Scientist: The target is a DUF2642 domain-containing protein from Paenibacillus: MNSSMQPMSHMPHPVVVYPVDPYVVEALKCLIGKPVVLETSRGRINGCIIEVKPDHVVLETNGRRFFVRISEIVWFMPI

The starting binder is an antibody Fv: VH: QVQLQQSGPELEKPGASVKISCKASGYTFTDYPMNWVKQSHGKSLEWIGLIIPEYGRTSYNQKFRGKATLTVDKSSSTAYMDLLSLTSEDSAVYFCARASYLGPYFDYWGSGTPVTVSS VL: DIELTQSPAIMSASPGEKVTMTCSASSSDAPTHWYQQKSGTSPKRWIYDTSKLASGVPGRFSGSGSGNSYSLTISSVEAEDDATYYCQQSDMLIRTFGSGTKVEIK

Predicted structure:
């Protein structure tokens, strides 16, 4: 039966869900190039923000790049 | 293939300004910080600063604040450095160098732009 | 801000000798990178992340270190190794170079 199915106009559509925090993203973007304290669910990082994407932020600290999921950020503060 | 093509040699008088260019090709310009490095004749490398091209944000060596200004033109994939109020101490070769995406080290270097400041 | 002290400033070696140069850092346990620069040319990435060789770097080169002390070693120098080697570290969007070690091959 499956090869001759009607158009999907009568089938349920999947709902696409994006975990986006747009106001957090915009606040973090204001701090690109700046030193920050970033509190994660697993600990505190002092670093400079390099890049901000909808789901993560990139920091540089102690010569290393940290890719931190925004969903794991509790709070952040400019230094 | 990644290439950083720098503008040609400059001869200037004291007190003048110069603008050096670094045209990038072979990669997405906005994904990688661009660094600038000074090397006086036969001497060590000095880091001047960097620019994050996507956002236009900069970080400078304190020694070069007020001396160097870093900018980009994203549409032409070109980074620029302006050197102001030139003195003989600014005579050097100036390199642009691309930072790696995964770490803060320089994976590609431009050919260098000699700047000579004469009386 | 990171301070890097590189030694020696100049060294001579004969082909086949083992040479070691050091980079002392004010920061503890930061990754250290090395660049080779031959006379009249641009620097080239040589060693990154303390111990990883860039593509095309001969296996006689090695990098090591931890804490505040990092080294570049050439197990058996060859004439083509005549160059200046610079160490580099980064922190908080600030980059620092060592003063360089010039290796002269007799």
């Amino acid at each position: 039966m499956n090869s001759s199915m009607q158009p999907m106009s009568h089938m349920p559509h999947p709902v696409v869900v994006y975990p986006v925090d747009p106001y957090v993203v915009e606040a973090l973007k204001c701090l690109i190039g700046k030193p920050v304290v970033l509190e994660t669910s697993r600990g505190r990082i002092n670093g400079c923000i390099i890049e901000v994407k909808p789901d993560h932020v990139v920091l540089e600290t102690n010569g290393r790049r940290f890719f931190v999921r925004i969903s794991e950020i509790v709070w952040f503060m400019p230094i | 293939q990644v290439q950083l093509q720098q503008s040609g040699p400059e001869l200037e008088k004291p007190g003048a300004s110069v603008k050096i260019s670094c045209k990038a090709s072979g990669y997405t310009f906005t994904d990688y910080p661009m660094n600038w490095v000074k090397q006086s004749h036969g001497k060590s490398l000095e880091w001047i600063g960097l620019i994050i091209p996507e956002y236009g944000r900069t970080s400078y060596n304190q020694k070069f604040r007020g001396k160097a200004t870093l900018t980009v033109d994203k549409s032409s994939s070109t980074a620029y450095m302006d050197l102001l109020s030139l003195t003989s101490e600014d005579s050097a070769v100036y390199f642009c160098a691309r930072a790696s995406y995964l770490g803060p080290y320089f994976d590609y270097w431009g050919s260098g732009t000699p700047v000579t400041v004469s009386s | 801000d990171i301070e890097l002290t590189q030694s020696p400033a100049i060294m001579s070696a004969s082909p086949g000798e083992k040479v070691t140069m050091t980079c002392s850092a004010s920061s503890s346990d930061a990754p250290t990178h090395w660049y080779q620069q031959k006379s009249g040319t641009s620097p080239k990435r040589w060693i990154y992340d303390t111990s990883k060789l860039a593509s095309g770097v001969p296996g006689r080169f090695s990098g090591s270190g931890s804490g505040n002390s990092y080294s570049l070693t050439i197990s058996s120098v060859e004439a083509e190794d005549d160059a200046t080697y610079y160490c580099q570290q980064s922190d908080m969007l600030i980059r620092t170079f060592g003063s360089g070690t010039k290796v002269e091959i007799k």

How does it sit on the target?

Colleague: Every structure and outcome here is computed, not measured. HC and LC denote the antibody's heavy and light chains, each numbered sequentially.

In CDR-L3, LC Met92 and Leu93 lie against the strands around target Cys48, and their backbones hydrogen-bond to target Glu60, which also forms a salt bridge with LC Arg95. CDR-L1 and CDR-L3 hold the turn from target Asn62 to Arg64. CDR-H2 covers target Ile32 and Ile50, while CDR-H3 reaches target Glu60, Gly63 and Phe67.

Scientist: Is a mutant with leucine in place of HC Tyr101 and isoleucine in place of LC Asp91 predicted to be the better binder?

Colleague: No, it is predicted to be worse. Leucine gives up the ring's packing against target Phe67, though its backbone bonds to target Arg65. Isoleucine touches target Asn62 but cannot make aspartate's side-chain hydrogen bond. LC Met92 also loses its bond to target Glu60. Either substitution could be responsible.

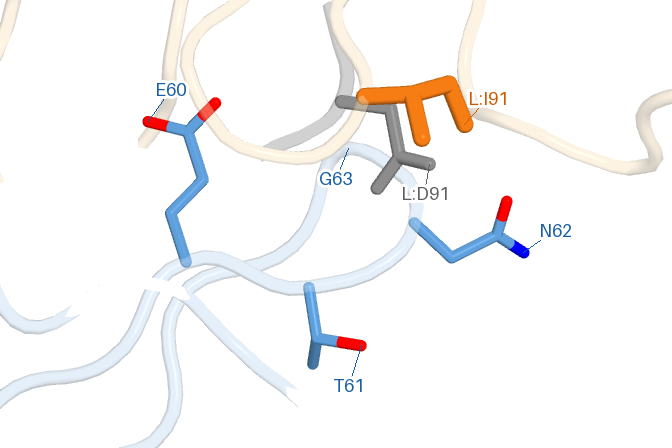
Isoleucine (orange) in place of LC Asp91 (gray), with target Asn62 and Gly63 (blue). Each close-up shows one of several predicted models, with close polar atoms joined by dashes; the text goes by what most predictions agree on, which may be fewer bonds.

Scientist: What do glycine in place of LC Ser90 and tyrosine in place of LC Leu93 do to affinity?

Colleague: They lower predicted affinity sharply. Serine shares a backbone hydrogen bond with target Gly63, and leucine nestles against target Gly33, Cys48 and Ile50. The mutant has no reliable placement, so a loosened loop or an oversized ring is only a guess.

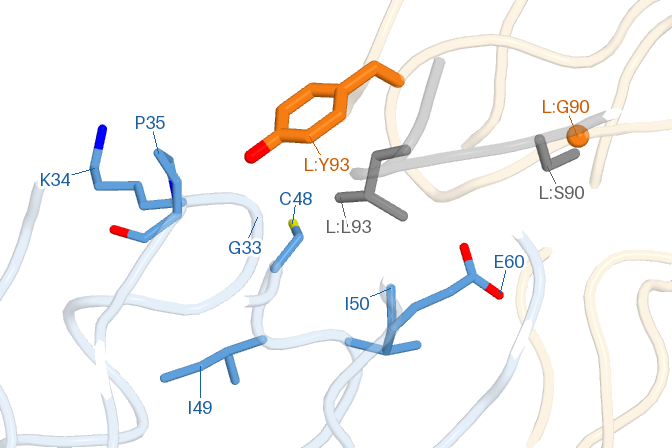
Glycine in place of LC Ser90 and tyrosine in place of LC Leu93, with target Gly33, Cys48 and Ile50.

Scientist: Give me a call on serine in place of HC Leu102: keep, cut, or indifferent?

Colleague: Cut; predicted binding is far worse. This CDR-H3 leucine only grazes target Arg65 and Phe67, yet with serine no convincing complex emerges. Such light contacts don't explain so large a loss.

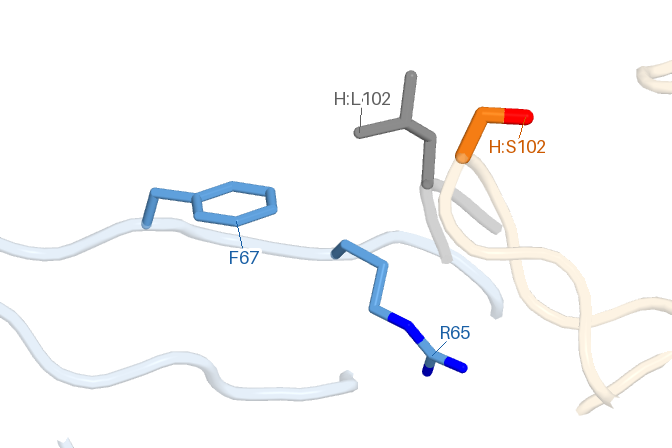
Serine in place of HC Leu102, overlaid on the earlier pose, with target Arg65 and Phe67.

Scientist: How would threonine in place of HC Arg57 and phenylalanine in place of LC Leu93 change the interaction?

Colleague: They are expected to weaken it greatly. The CDR-H2 arginine hydrogen-bonds to the backbones of target Cys30 and Ile32. Threonine may be too short to reach, and phenylalanine too bulky for leucine's place by target Cys48, but the mutant's position is uncertain and the two effects can't be separated.

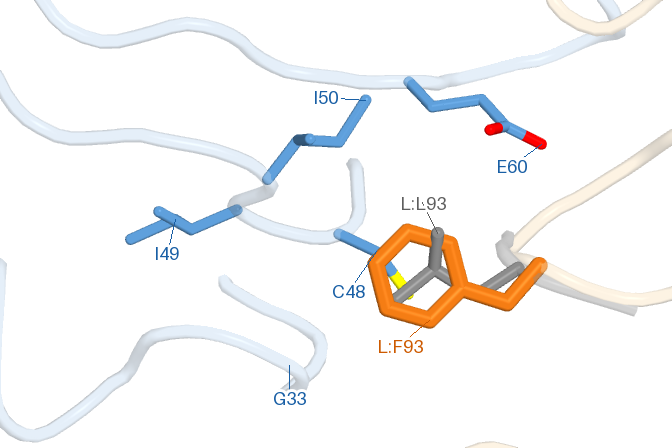
Phenylalanine in place of LC Leu93, with target Gly33, Cys48 and Ile50.

Scientist: Might a mutant with glutamate in place of HC Ala99 bind more poorly?

Colleague: No, it is predicted to bind better. Alanine, at the base of CDR-H3, makes no lasting contact, whereas glutamate forms a salt bridge with target Arg65. That pairing apparently outweighs repulsion from nearby target Glu60. This becomes the best design so far, and HC Glu99 carries forward.

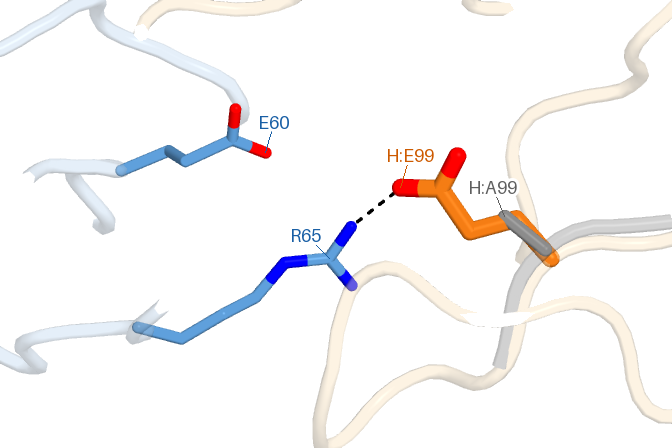
Glutamate in place of HC Ala99, with target Glu60 and Arg65.

Scientist: Is arginine in place of LC Leu93 predicted to improve on that?

Colleague: No, the prediction is worse. Arginine hydrogen-bonds to the backbone of target Gly33 but loses the packing against target Ile50 and the backbone bond to target Glu60. A long, charged side chain seems ill suited to this largely nonpolar patch. Elsewhere, HC Asp31 gains a salt bridge with target Lys53, HC Ile52 meets target Ile32, and HC Tyr55 loses a hydrogen bond to target Val52.

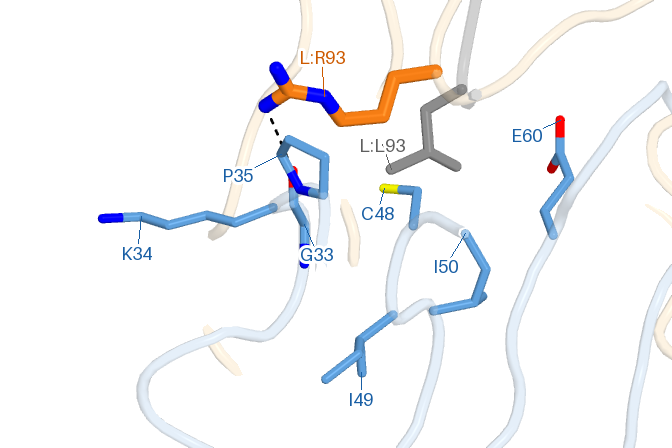
Arginine in place of LC Leu93, with target Gly33, Cys48, Ile50 and Glu60.

Scientist: What does glycine in place of HC Ser100 do to affinity?

Colleague: Nothing meaningful; predicted affinity holds steady, so serine stays. This CDR-H3 position bonds to target Arg65 through its backbone, which glycine also does. The same three HC contact changes appear as in the previous mutant, suggesting they aren't what hurts it.

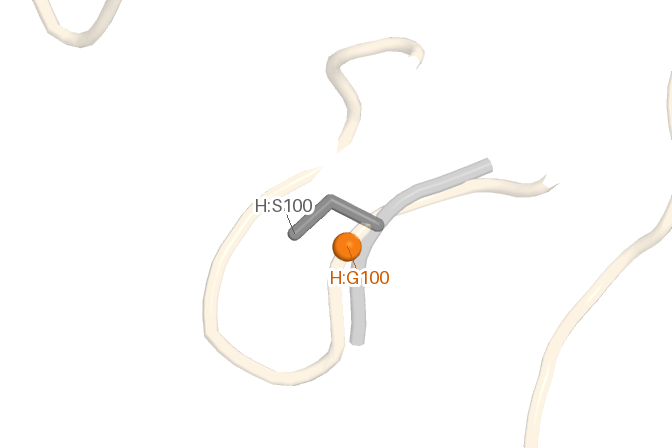
Glycine in place of HC Ser100, with no target residue close enough to draw.

Scientist: Keep, cut, or indifferent on proline in place of HC Glu99 with serine in place of HC Leu102?

Colleague: Cut; modelled binding worsens greatly, and no dependable docking emerges. Proline cannot form the salt bridge to target Arg65 and may distort CDR-H3. Serine removes the leucine beside target Phe67, a substitution already costly in the starting design.

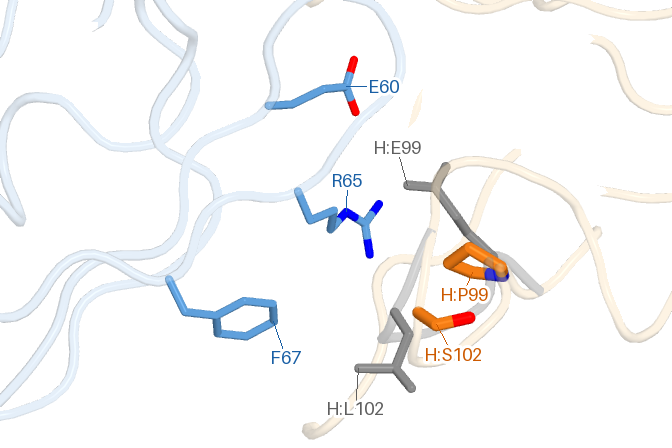
Proline in place of HC Glu99 and serine in place of HC Leu102, overlaid on the earlier pose, with target Glu60, Arg65 and Phe67.

Scientist: How would serine in place of HC Tyr101 and arginine in place of HC Gly103 change the interaction?

Colleague: By prediction they likely wouldn't, so neither is kept. Serine loses the packing against target Phe67 but retains the backbone bond to target Arg65 that tyrosine makes in the best design so far. The arginine, like the glycine, only brushes target Arg65. The aromatic ring appears dispensable in this combination.

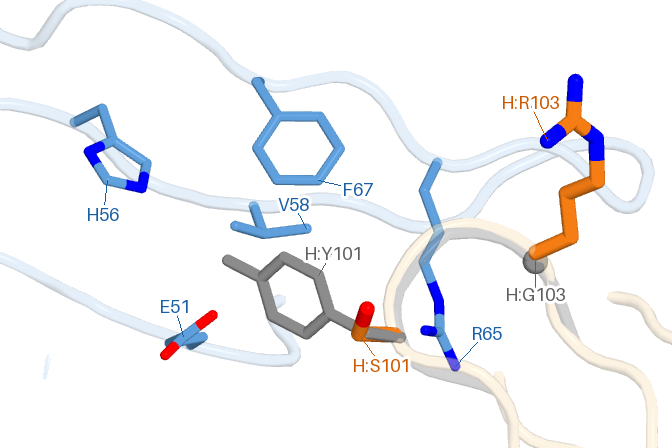
Serine in place of HC Tyr101 and arginine in place of HC Gly103, with target Arg65 and Phe67.

Scientist: Might isoleucine in place of LC Leu93 give poorer binding?

Colleague: Yes, poorer binding is expected. Isoleucine keeps the contacts with target Gly33, Cys48 and Glu60 but misses target Ile50. It is similarly hydrophobic but branches closer to the backbone, so shape probably matters here too.

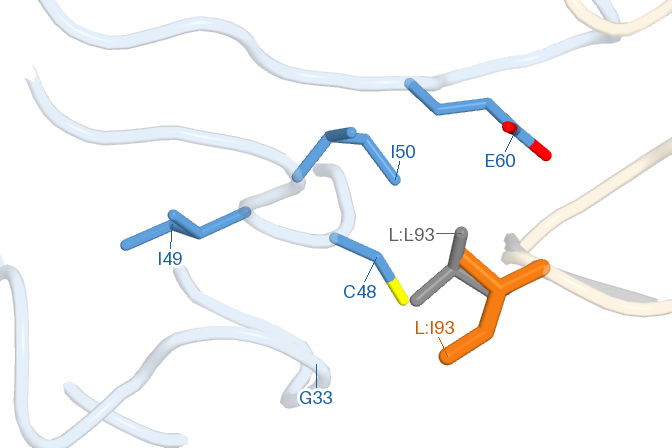
Isoleucine in place of LC Leu93, with target Gly33, Cys48 and Ile50.

Scientist: Can you tell me whether arginine in place of HC Tyr101 with serine in place of HC Leu102 improves affinity?

Colleague: Predicted affinity is steady, so neither carries forward. Both positions lose touch with target Phe67, but arginine keeps the backbone bond to target Arg65 and adds a salt bridge to target Glu51. That bridge, or the one from HC Glu99, may explain why serine is tolerated here; both earlier mutants with this serine lack them.

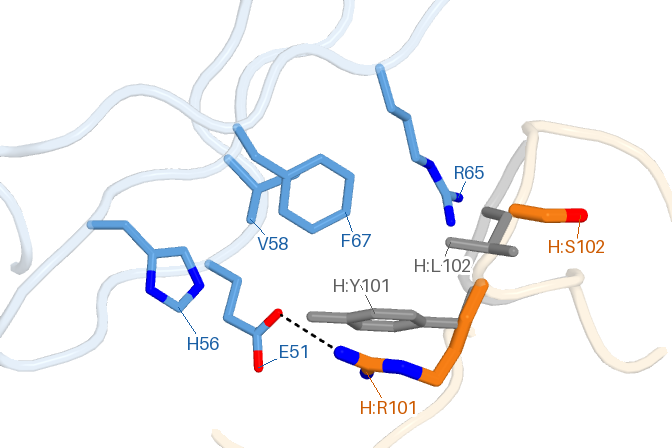
Arginine in place of HC Tyr101 and serine in place of HC Leu102, with target Glu51, Arg65 and Phe67.

Scientist: Is a mutant with threonine in place of HC Pro53 and serine in place of HC Gly103 predicted to be the better binder?

Colleague: Yes, it is predicted to be better, and both substitutions join the best design so far. The contacts don't explain it: HC position 53, in CDR-H2, has no persistent contact either way, and HC position 103 still only skims target Arg65. Replacing proline or glycine alters backbone freedom, so either loop might settle more favorably.

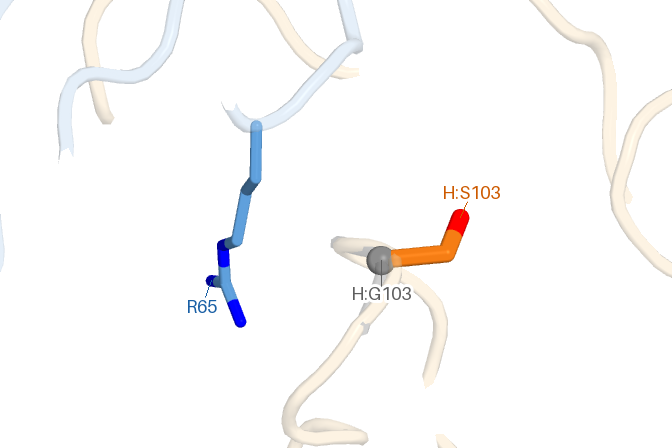
Serine in place of HC Gly103, with target Arg65.

Scientist: What does glutamate in place of LC Leu93 do to affinity?

Colleague: It lowers computed affinity steeply. Glutamate still lies against target Cys48 and Ile50 and keeps the backbone bond to target Glu60, losing only target Gly33. The likely cost is holding a negative charge against a nonpolar surface, close to another glutamate.

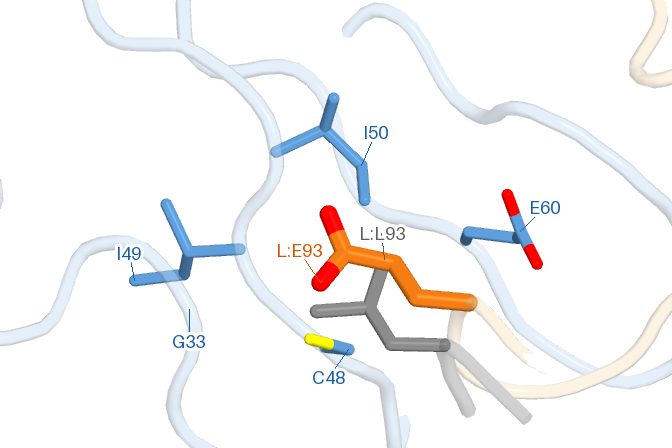
Glutamate in place of LC Leu93, with target Cys48, Ile50 and Glu60.

Scientist: What's your call on threonine in place of LC Asp29?

Colleague: Indifferent; predicted binding is flat, and aspartate stays. Its backbone hydrogen-bonds to target Asn62 and Arg64, while threonine hardly reaches either. These CDR-L1 bonds seem to contribute little.

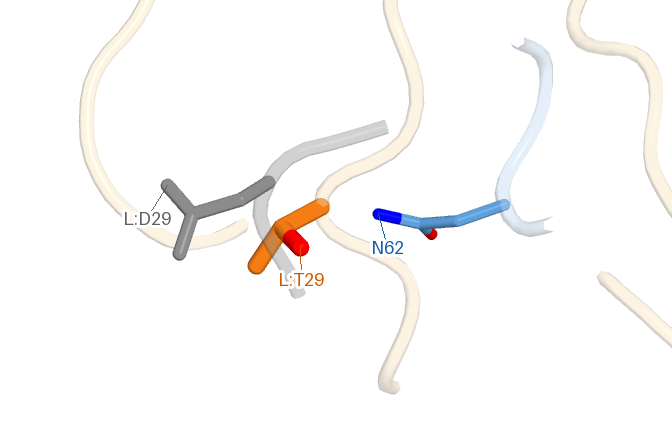
Threonine in place of LC Asp29, with target Asn62.

Scientist: How would arginine in place of LC Met92 and asparagine in place of LC Arg95 change the interaction?

Colleague: They are predicted to weaken it severely. Methionine rests against target Pro35, Gly47 and Cys48, whereas its replacement merely grazes target Arg44. Asparagine loses the salt bridge to target Glu60. The antibody shifts, and HC Tyr55 lets go of target Glu51 and Val52. CDR-L3 probably anchors the complex, though neither substitution is isolated.

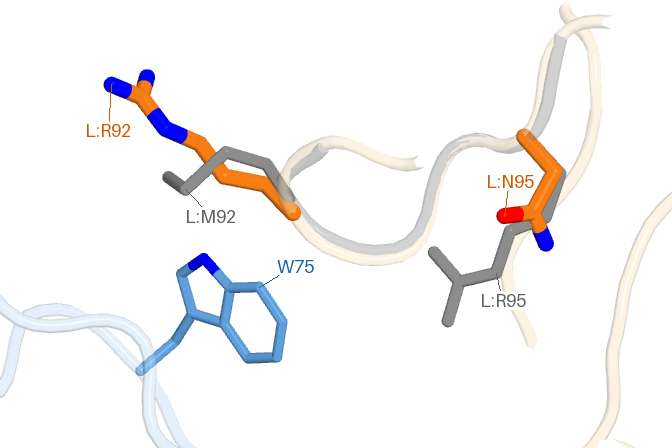
Arginine in place of LC Met92 and asparagine in place of LC Arg95, with the old binder overlaid on the new pose and target Trp75 drawn.

Scientist: Which design is best overall?

Colleague: The one with glutamate in place of HC Ala99, threonine in place of HC Pro53 and serine in place of HC Gly103. It is predicted to bind far better than the start, with a confidently modelled interface. Its sequence is: VH: QVQLQQSGPELEKPGASVKISCKASGYTFTDYPMNWVKQSHGKSLEWIGLIITEYGRTSYNQKFRGKATLTVDKSSSTAYMDLLSLTSEDSAVYFCARESYLSPYFDYWGSGTPVTVSS VL: DIELTQSPAIMSASPGEKVTMTCSASSSDAPTHWYQQKSGTSPKRWIYDTSKLASGVPGRFSGSGSGNSYSLTISSVEAEDDATYYCQQSDMLIRTFGSGTKVEIK

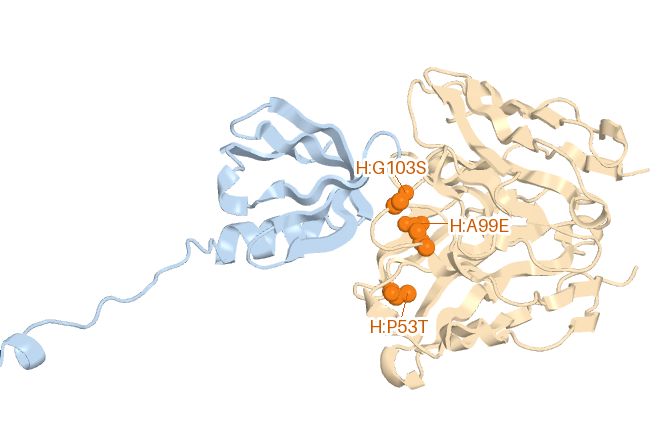
The whole final complex, with the target pale blue, the binder pale orange and the substituted side chains as orange spheres.

Scientist: So what does this target want from a binder?

Colleague: The predictions favor a CDR-L3 that lays nonpolar side chains around target Cys48 and bonds to target Glu60. Leucine is preferred at LC position 93, with LC Met92 and Arg95 supported as a pair. They also favor an acidic side chain at HC position 99, facing target Arg65, and HC Thr53 with Ser103, for reasons the contacts leave open. CDR-H2 covers target Ile32 and Ile50, though its contribution is never isolated.

There appears to be latitude at LC position 29 and HC position 100, which bond through the backbone, and in some combinations at HC position 101. The predictions argue against charge or altered branching at LC position 93, and possibly against aromatic rings there, which appear only in double mutants. They also disfavor serine in place of HC Leu102 when CDR-H3 has no salt bridge to the target.